# Reading a nanobody interface on a lipocalin-like protein

The target is a lipocalin-like protein from Christiangramia: MRKLIILFVASIFLSSCSSSDDSLLIVDLTVDSLSGTWKMTDAYVSPGGETTWQTVENGREYTFSPNGNFNATQDECPTGTYNLDLDENTLSFTCTNDTESMRSFRVVSITESEMEISYIGCIEACIYRYRKQ

The starting binder is a nanobody: QVKLQESGGGLVQPGESLTLSCAVSVRLDIFRSVGWYRQAPGKQREMVASISRRGRTNYLDSVKGRFTVSRDNTKNTVKLQMNSLKPEDTAIYYCNALEEENYNFDHYWGQGTQVTVSS

Predicted starting complex, target first:
Amino acid sequence: MRKLIILFVASIFLSSCSSSDDSLLIVDLTVDSLSGTWKMTDAYVSPGGETTWQTVENGREYTFSPNGNFNATQDECPTGTYNLDLDENTLSFTCTNDTESMRSFRVVSITESEMEISYIGCIEACIYRYRKQ
Amino acid sequence: QVKLQESGGGLVQPGESLTLSCAVSVRLDIFRSVGWYRQAPGKQREMVASISRRGRTNYLDSVKGRFTVSRDNTKNTVKLQMNSLKPEDTAIYYCNALEEENYNFDHYWGQGTQVTVSS
Repeated sequence: MRKLIILFVASIFLSSCSSSDDSLLIVDLTVDSLSGTWKMTDAYVSPGGETTWQTVENGREYTFSPNGNFNATQDECPTGTYNLDLDENTLSFTCTNDTESMRSFRVVSITESEMEISYIGCIEACIYRYRKQ
Repeated sequence: QVKLQESGGGLVQPGESLTLSCAVSVRLDIFRSVGWYRQAPGKQREMVASISRRGRTNYLDSVKGRFTVSRDNTKNTVKLQMNSLKPEDTAIYYCNALEEENYNFDHYWGQGTQVTVSS
């Protein structure tokens, strides 16, 4: 396991970190690690080719419940159920009143405080950063 | 109001070709991607081919090398060339467009066109 590499990545964020604990350590994607409220803080949405990360003010929030329900702010799909495919690290949403999921993300990484997810349908990058709470 | 209309489906023999066409009521460049899904009886809808605004493509593994998606931004049409058709390609084929706006993802669908490859 490559814990020393993680610690070097954490030192890159030293100027913005208020805690000496390694809350940026990668954890396994599970219902438990996903559960809680996550607020979008940054987006990398390529129109085709290279772009830059953009800070998102007042971003969408997702709240994932251990029972498989979710709710969201600022979303046309404000409530529904989610499914985790732990073999593929895929998070899929089914909106209330829908029978099929057409919104799926790959969970690129998750820590105790941050998550990056990528929308599977975009072909070019649509990657979002979320902060827990 | 976004409308998608498919045409070109039909009944063919194994090994034959078909071209599906989709007329889109708005400019294609507002969508992140356009393409084709299919649904066989008793199965979930699956992506077959999609093409981005800049021409990057993605294909279902079982159709790679046989199917080609293309778009014409002047005519607002999306096409699927289907070569070497097999009975397992039998399905309703749906034109699809994906829009991203304010970090939301919306799919727009046509009514579908039947493709039947006799066994």

The site combines target strand residues, including V45, R103, Y119, C126 and Y128, with loop residues, including P47, G48, R60 and G121 through E124. Numbering runs sequentially along each chain, without an antibody scheme. All structures and binding effects here are model predictions, and experiments could disagree. Each candidate modifies the working design, the best so far, and is compared with it.

## F105E

Binder F105, in CDR3, packs against target F105, Y119, C122, C126 and Y128. Evaluating F105E suggests better predicted binding, and the substitution is kept. Glutamate still touches Y119 and Y128, and adds a hydrogen bond to Y128 and a salt bridge with target R103. These polar partners probably repay the lost aromatic packing.

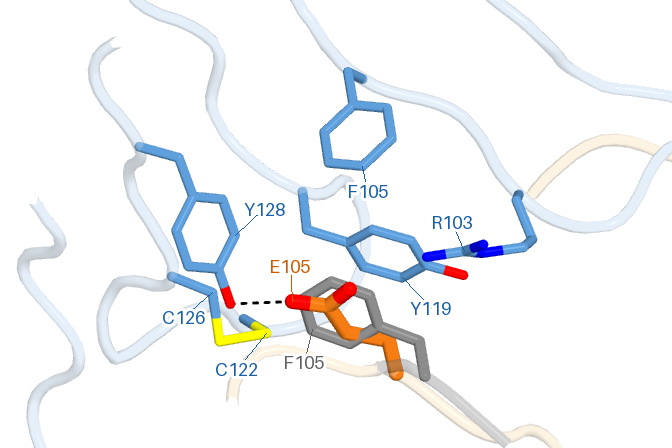
F105E near target R103, Y119 and Y128, with the old side chain gray, the new one orange and target residues blue. The close-ups each come from a single predicted structure, whose polar contacts are dashed; the discussion ignores those that don't recur across predictions.

## R32Y

Binder R32, in CDR1, hydrogen-bonds to the target backbone at S46 and A125 and rests against C126. With R32Y, the predicted hold is looser, so the working design stays. Tyrosine adds a bond to the target's E124 backbone and packs more broadly, but binder S33 loses its bond to the G121 backbone. That loss may outweigh the gains.

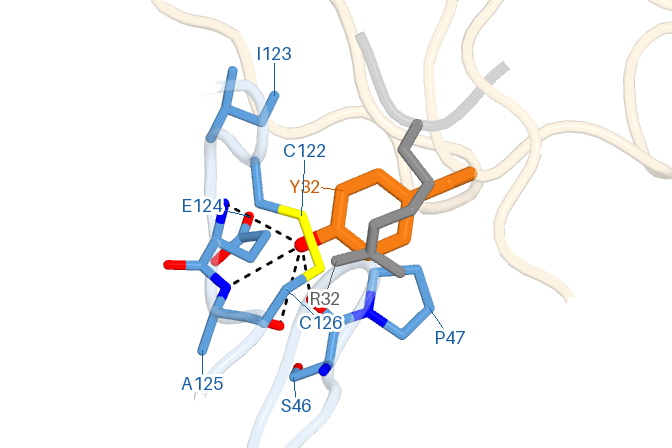
R32Y beside target S46, P47, C122 and C126.

## R32Y+S52T

The same CDR1 substitution is paired with one in CDR2, where binder S52 touches target I123 and E124 and hydrogen-bonds to E124. For this binder, R32Y+S52T is predicted to help binding, and both substitutions carry forward.

Y32 makes the contacts just described. T52 trades E124 for a bond to the P47 backbone and packs against P47 and I123, while binder R54 also reaches P47. Threonine turns a loss into a gain when tyrosine is present, perhaps by seating CDR2 against P47. Its effect alone is untested.

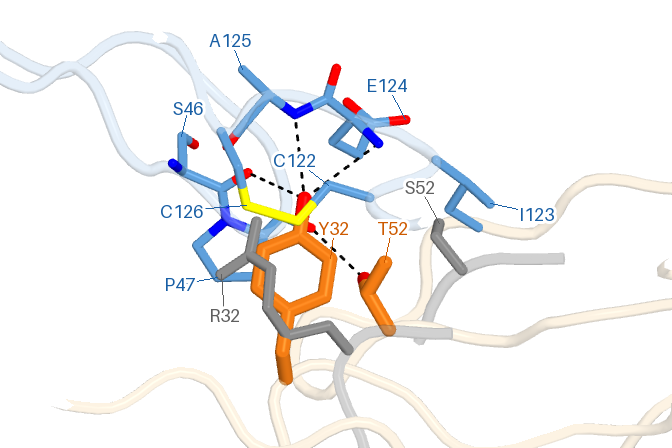
R32Y+S52T with target S46, P47, I123 and E124.

## L98I

Binder L98, in CDR3, lies against target Y119 and C122. L98I brings a large loss in computed affinity and is dropped. No reliable bound arrangement emerges, so there are no new contacts to read. Isoleucine matches leucine in size but branches closer to the backbone, which may spoil the fit.

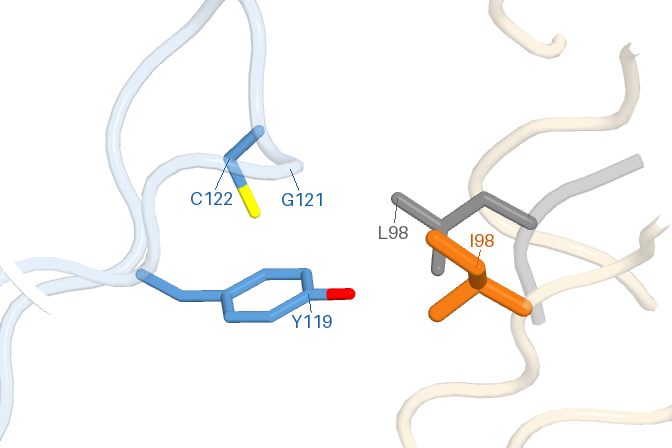
L98I near target Y119, G121 and C122.

## L98V

Valine now replaces the same leucine beside target Y119 and C122. Predicted affinity falls far below that of the working design, which retains leucine. Again the complex cannot be placed with confidence. Valine shares isoleucine's early branch, suggesting that shape matters here beyond hydrophobicity.

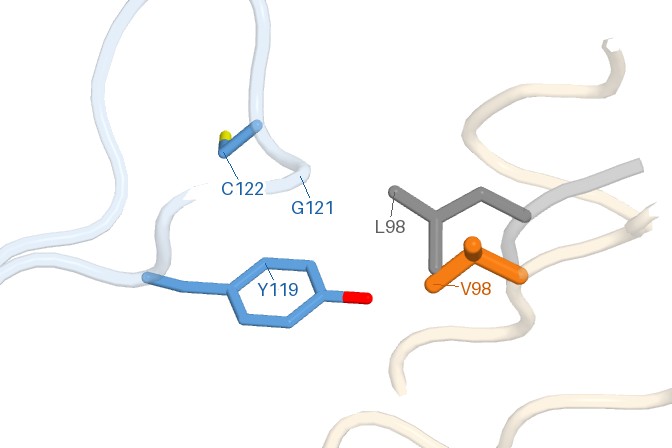
L98V near target Y119, G121 and C122.

## N58K

Binder N58, in CDR2, touches target I123. Introduce N58K and the result is an improvement in predicted binding, so lysine joins the working design. It keeps the I123 contact, and elsewhere binder N104 gains a hydrogen bond to target R103. A positive charge may suit the neighborhood of target E124, but the local contacts do not explain the gain.

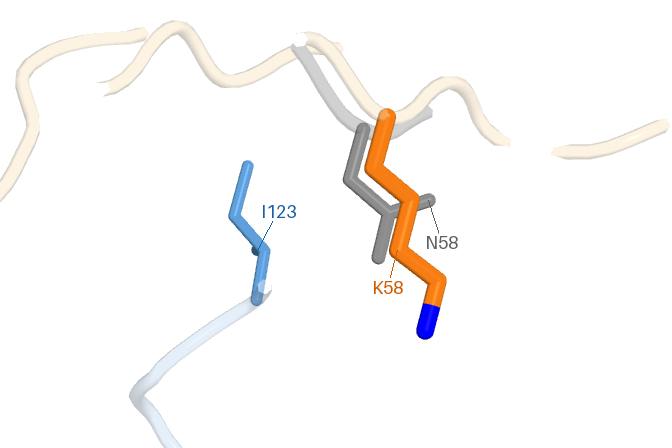
N58K beside target I123.

## Y32W+R56H

Binder Y32 packs against target V45, S46, P47, C122 and C126 while bonding to the backbone. Binder R56, in CDR2, touches G48 and forms a salt bridge with E124. Modelling Y32W+R56H suggests much poorer binding, and neither substitution is kept. No dependable complex is found. Tryptophan may be too bulky, and histidine is short and mostly uncharged, but their effects cannot be separated.

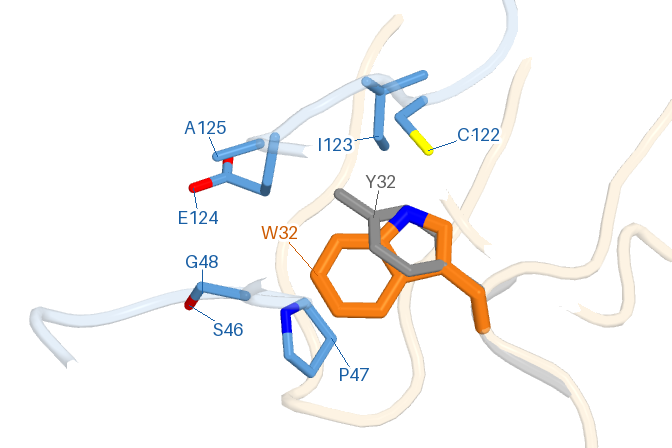
Y32W near target S46, P47 and E124, with the variant overlaid on the earlier design's pose.

## L98R+Y103E

Binder L98 contacts target Y119 and C122. Binder Y103, also in CDR3, packs against target M40, A43, V45, V56 and Y128, and its backbone bonds to R60. With L98R+Y103E, the predicted hold is far looser, and the pair is discarded. The binding geometry is unresolved. Both substitutions put charge onto largely nonpolar surfaces, so either could be responsible.

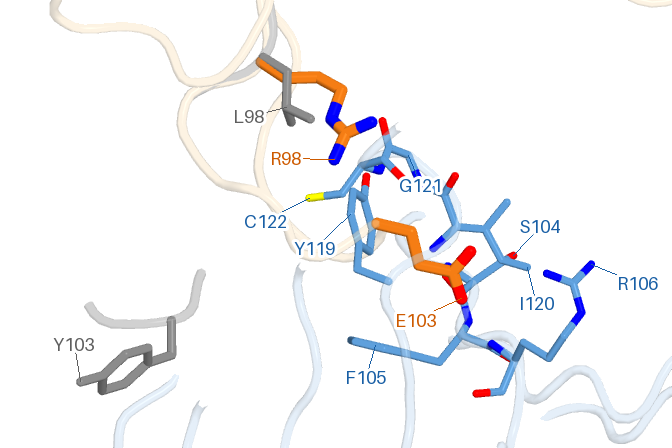
L98R+Y103E near target F105, Y119 and C122, with the variant overlaid on the earlier design's pose.

## E105F

This candidate restores phenylalanine at binder 105, where glutamate pairs with target R103 and bonds to Y128. In this binder, E105F is predicted to hinder binding greatly, so glutamate stays. The ring packs against target Y119, C122, C126 and Y128 but cannot make either polar interaction. Binder R56 also loses its salt bridge, and Y32 its bond to A125. New contacts from binder N102 and N104 apparently fail to compensate.

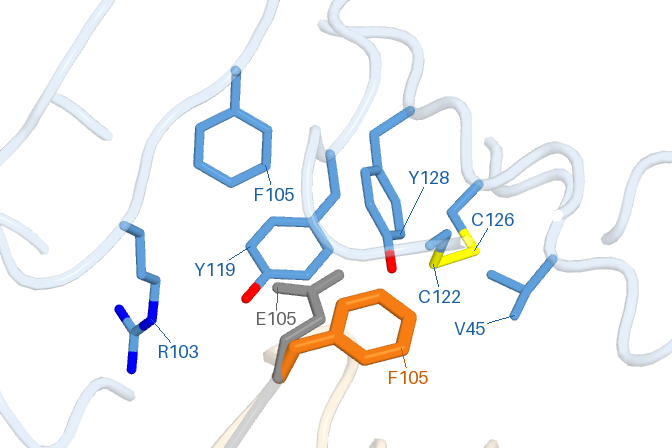
E105F among target R103, Y119, C126 and Y128.

## R53S

Binder R53, in CDR2, leans on target P47. R53S shows essentially no change in computed affinity, and the working design keeps arginine. Serine only grazes P47, suggesting that this contact contributes little.

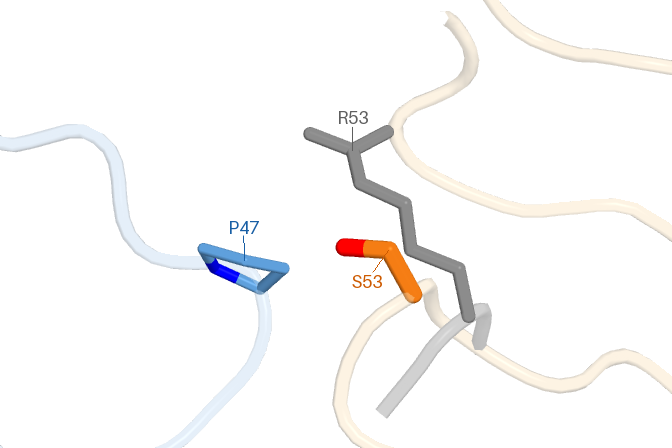
R53S beside target P47.

## Y32Q+R54S

Binder Y32 spans the target segments around S46 and C126. Binder R54, in CDR2, covers P47 and G48 and bonds to the G48 backbone. With Y32Q+R54S, predicted affinity drops sharply relative to the working design, and the pair is rejected. Glutamine retains only the S46 backbone bond. Serine holds G48 but leaves P47, as do binder T52 and R53. The thinner packing probably explains the drop, though neither substitution is isolated.

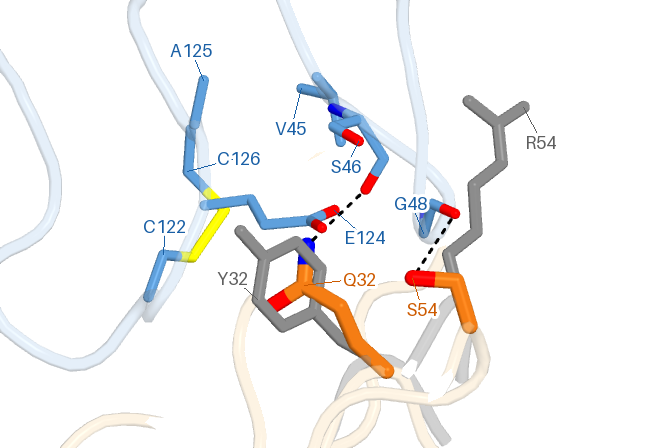
Y32Q+R54S with target S46, G48, C122 and C126.

## Y103A

Alanine replaces the binder tyrosine that covers target M40, A43, V45, V56 and Y128. Introduce Y103A and predicted binding declines steeply, so tyrosine remains. The variant has no trustworthy bound structure. A methyl group cannot cover the same surface, and this single substitution suggests that the ring is an anchor.

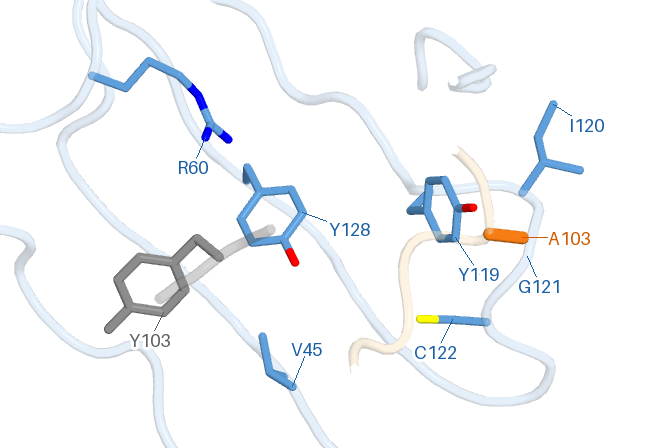
Y103A near target V45, R60 and Y128, with the variant overlaid on the earlier design's pose.

## K58F

Binder K58 rests against target I123. Evaluating K58F suggests far poorer predicted binding, and lysine is retained. Phenylalanine touches both I123 and E124, and binder R54 gains a backbone bond to P47, but the binder's R53 contact with P47 and N104 bond to R103 disappear. A rigid, uncharged ring may suit this partly acidic spot poorly, although the contacts leave the size of the loss unexplained.

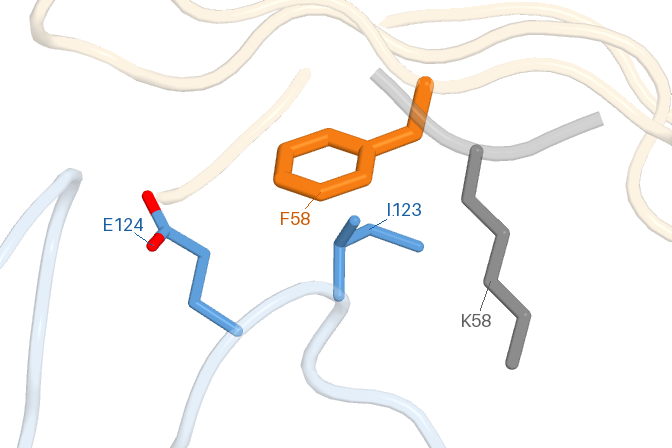
K58F beside target I123 and E124.

## R53T

Threonine replaces binder R53 at its contact with target P47. The predicted hold is about as tight as before, and the working design is unchanged. Threonine still packs against P47. Binder N104 loses its bond to target R103 without evident cost, which cautions against using that bond to explain the results at position 58.

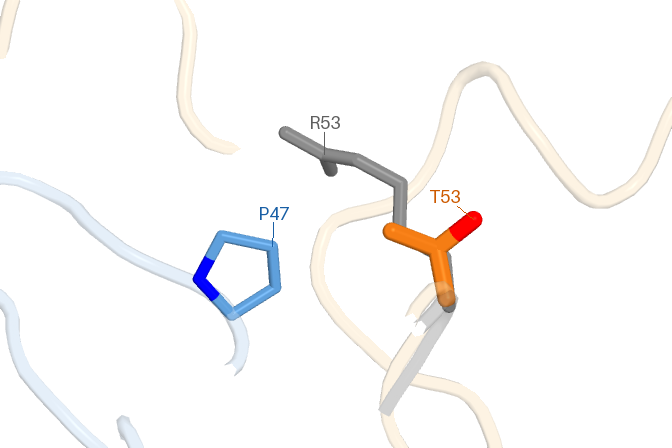
R53T beside target P47.

## R56K+E100M

Binder R56 touches target G48 and pairs with E124, while binder E100, in CDR3, touches V45. For this binder, R56K+E100M is predicted to hinder binding, and neither is adopted. Lysine touches E124 without the salt bridge. Methionine adds packing against C126, and binder E105 gains a salt bridge with R60, but binder Y32, L98 and Y103 each give up an interaction. These losses may outweigh the gains, and either substitution could drive them.

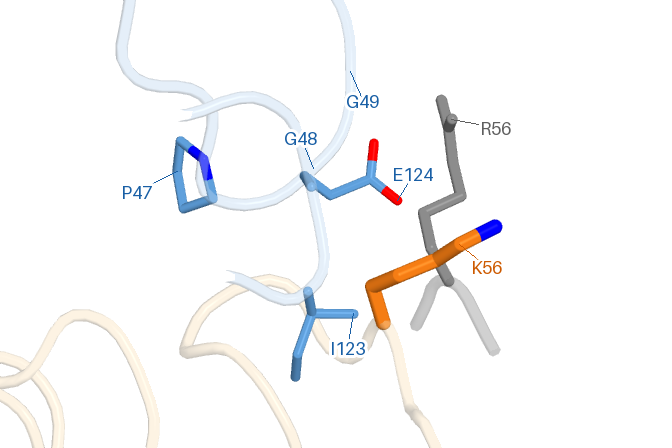
R56K near target G48, I123 and E124.

## What the target asks of a binder

The best design carries R32Y+S52T+N58K+F105E, with a confidently modelled interface and far better predicted binding than the start: QVKLQESGGGLVQPGESLTLSCAVSVRLDIFYSVGWYRQAPGKQREMVASITRRGRTKYLDSVKGRFTVSRDNTKNTVKLQMNSLKPEDTAIYYCNALEEENYNEDHYWGQGTQVTVSS

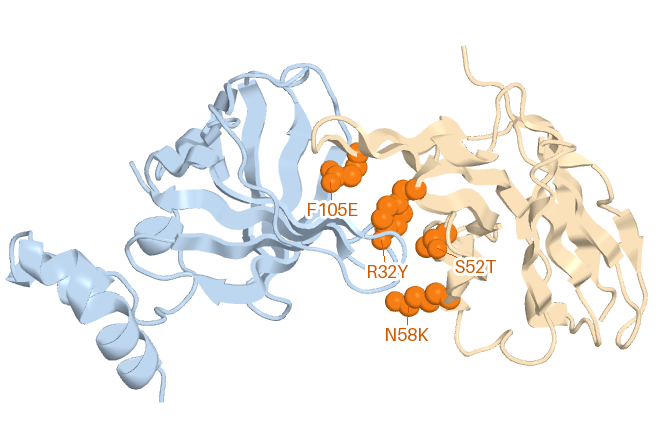
The final complex, with the target pale blue, the binder pale orange and side chains that differ from the start as orange spheres.

In CDR3, the predictions favor a large aromatic side chain at binder 103 over the target's M40, A43 and V45 patch, leucine at 98 against Y119 and C122, and glutamate at 105 facing target R103 and Y128.

In the other loops, they favor tyrosine at binder 32 together with threonine at 52, both meeting the target around P47, and lysine at 58 beside I123. The binder's arginines at 54 and 56, which reach target G48 and E124, seem worth keeping, though each was changed only in combination. Position 53 tolerates serine or threonine.

The predictions argue against early branching at binder 98, removing the ring at 103, and phenylalanine at 58 or 105. Extra contacts alone do not assure better predicted binding, so each substitution needs judging alongside its neighbors.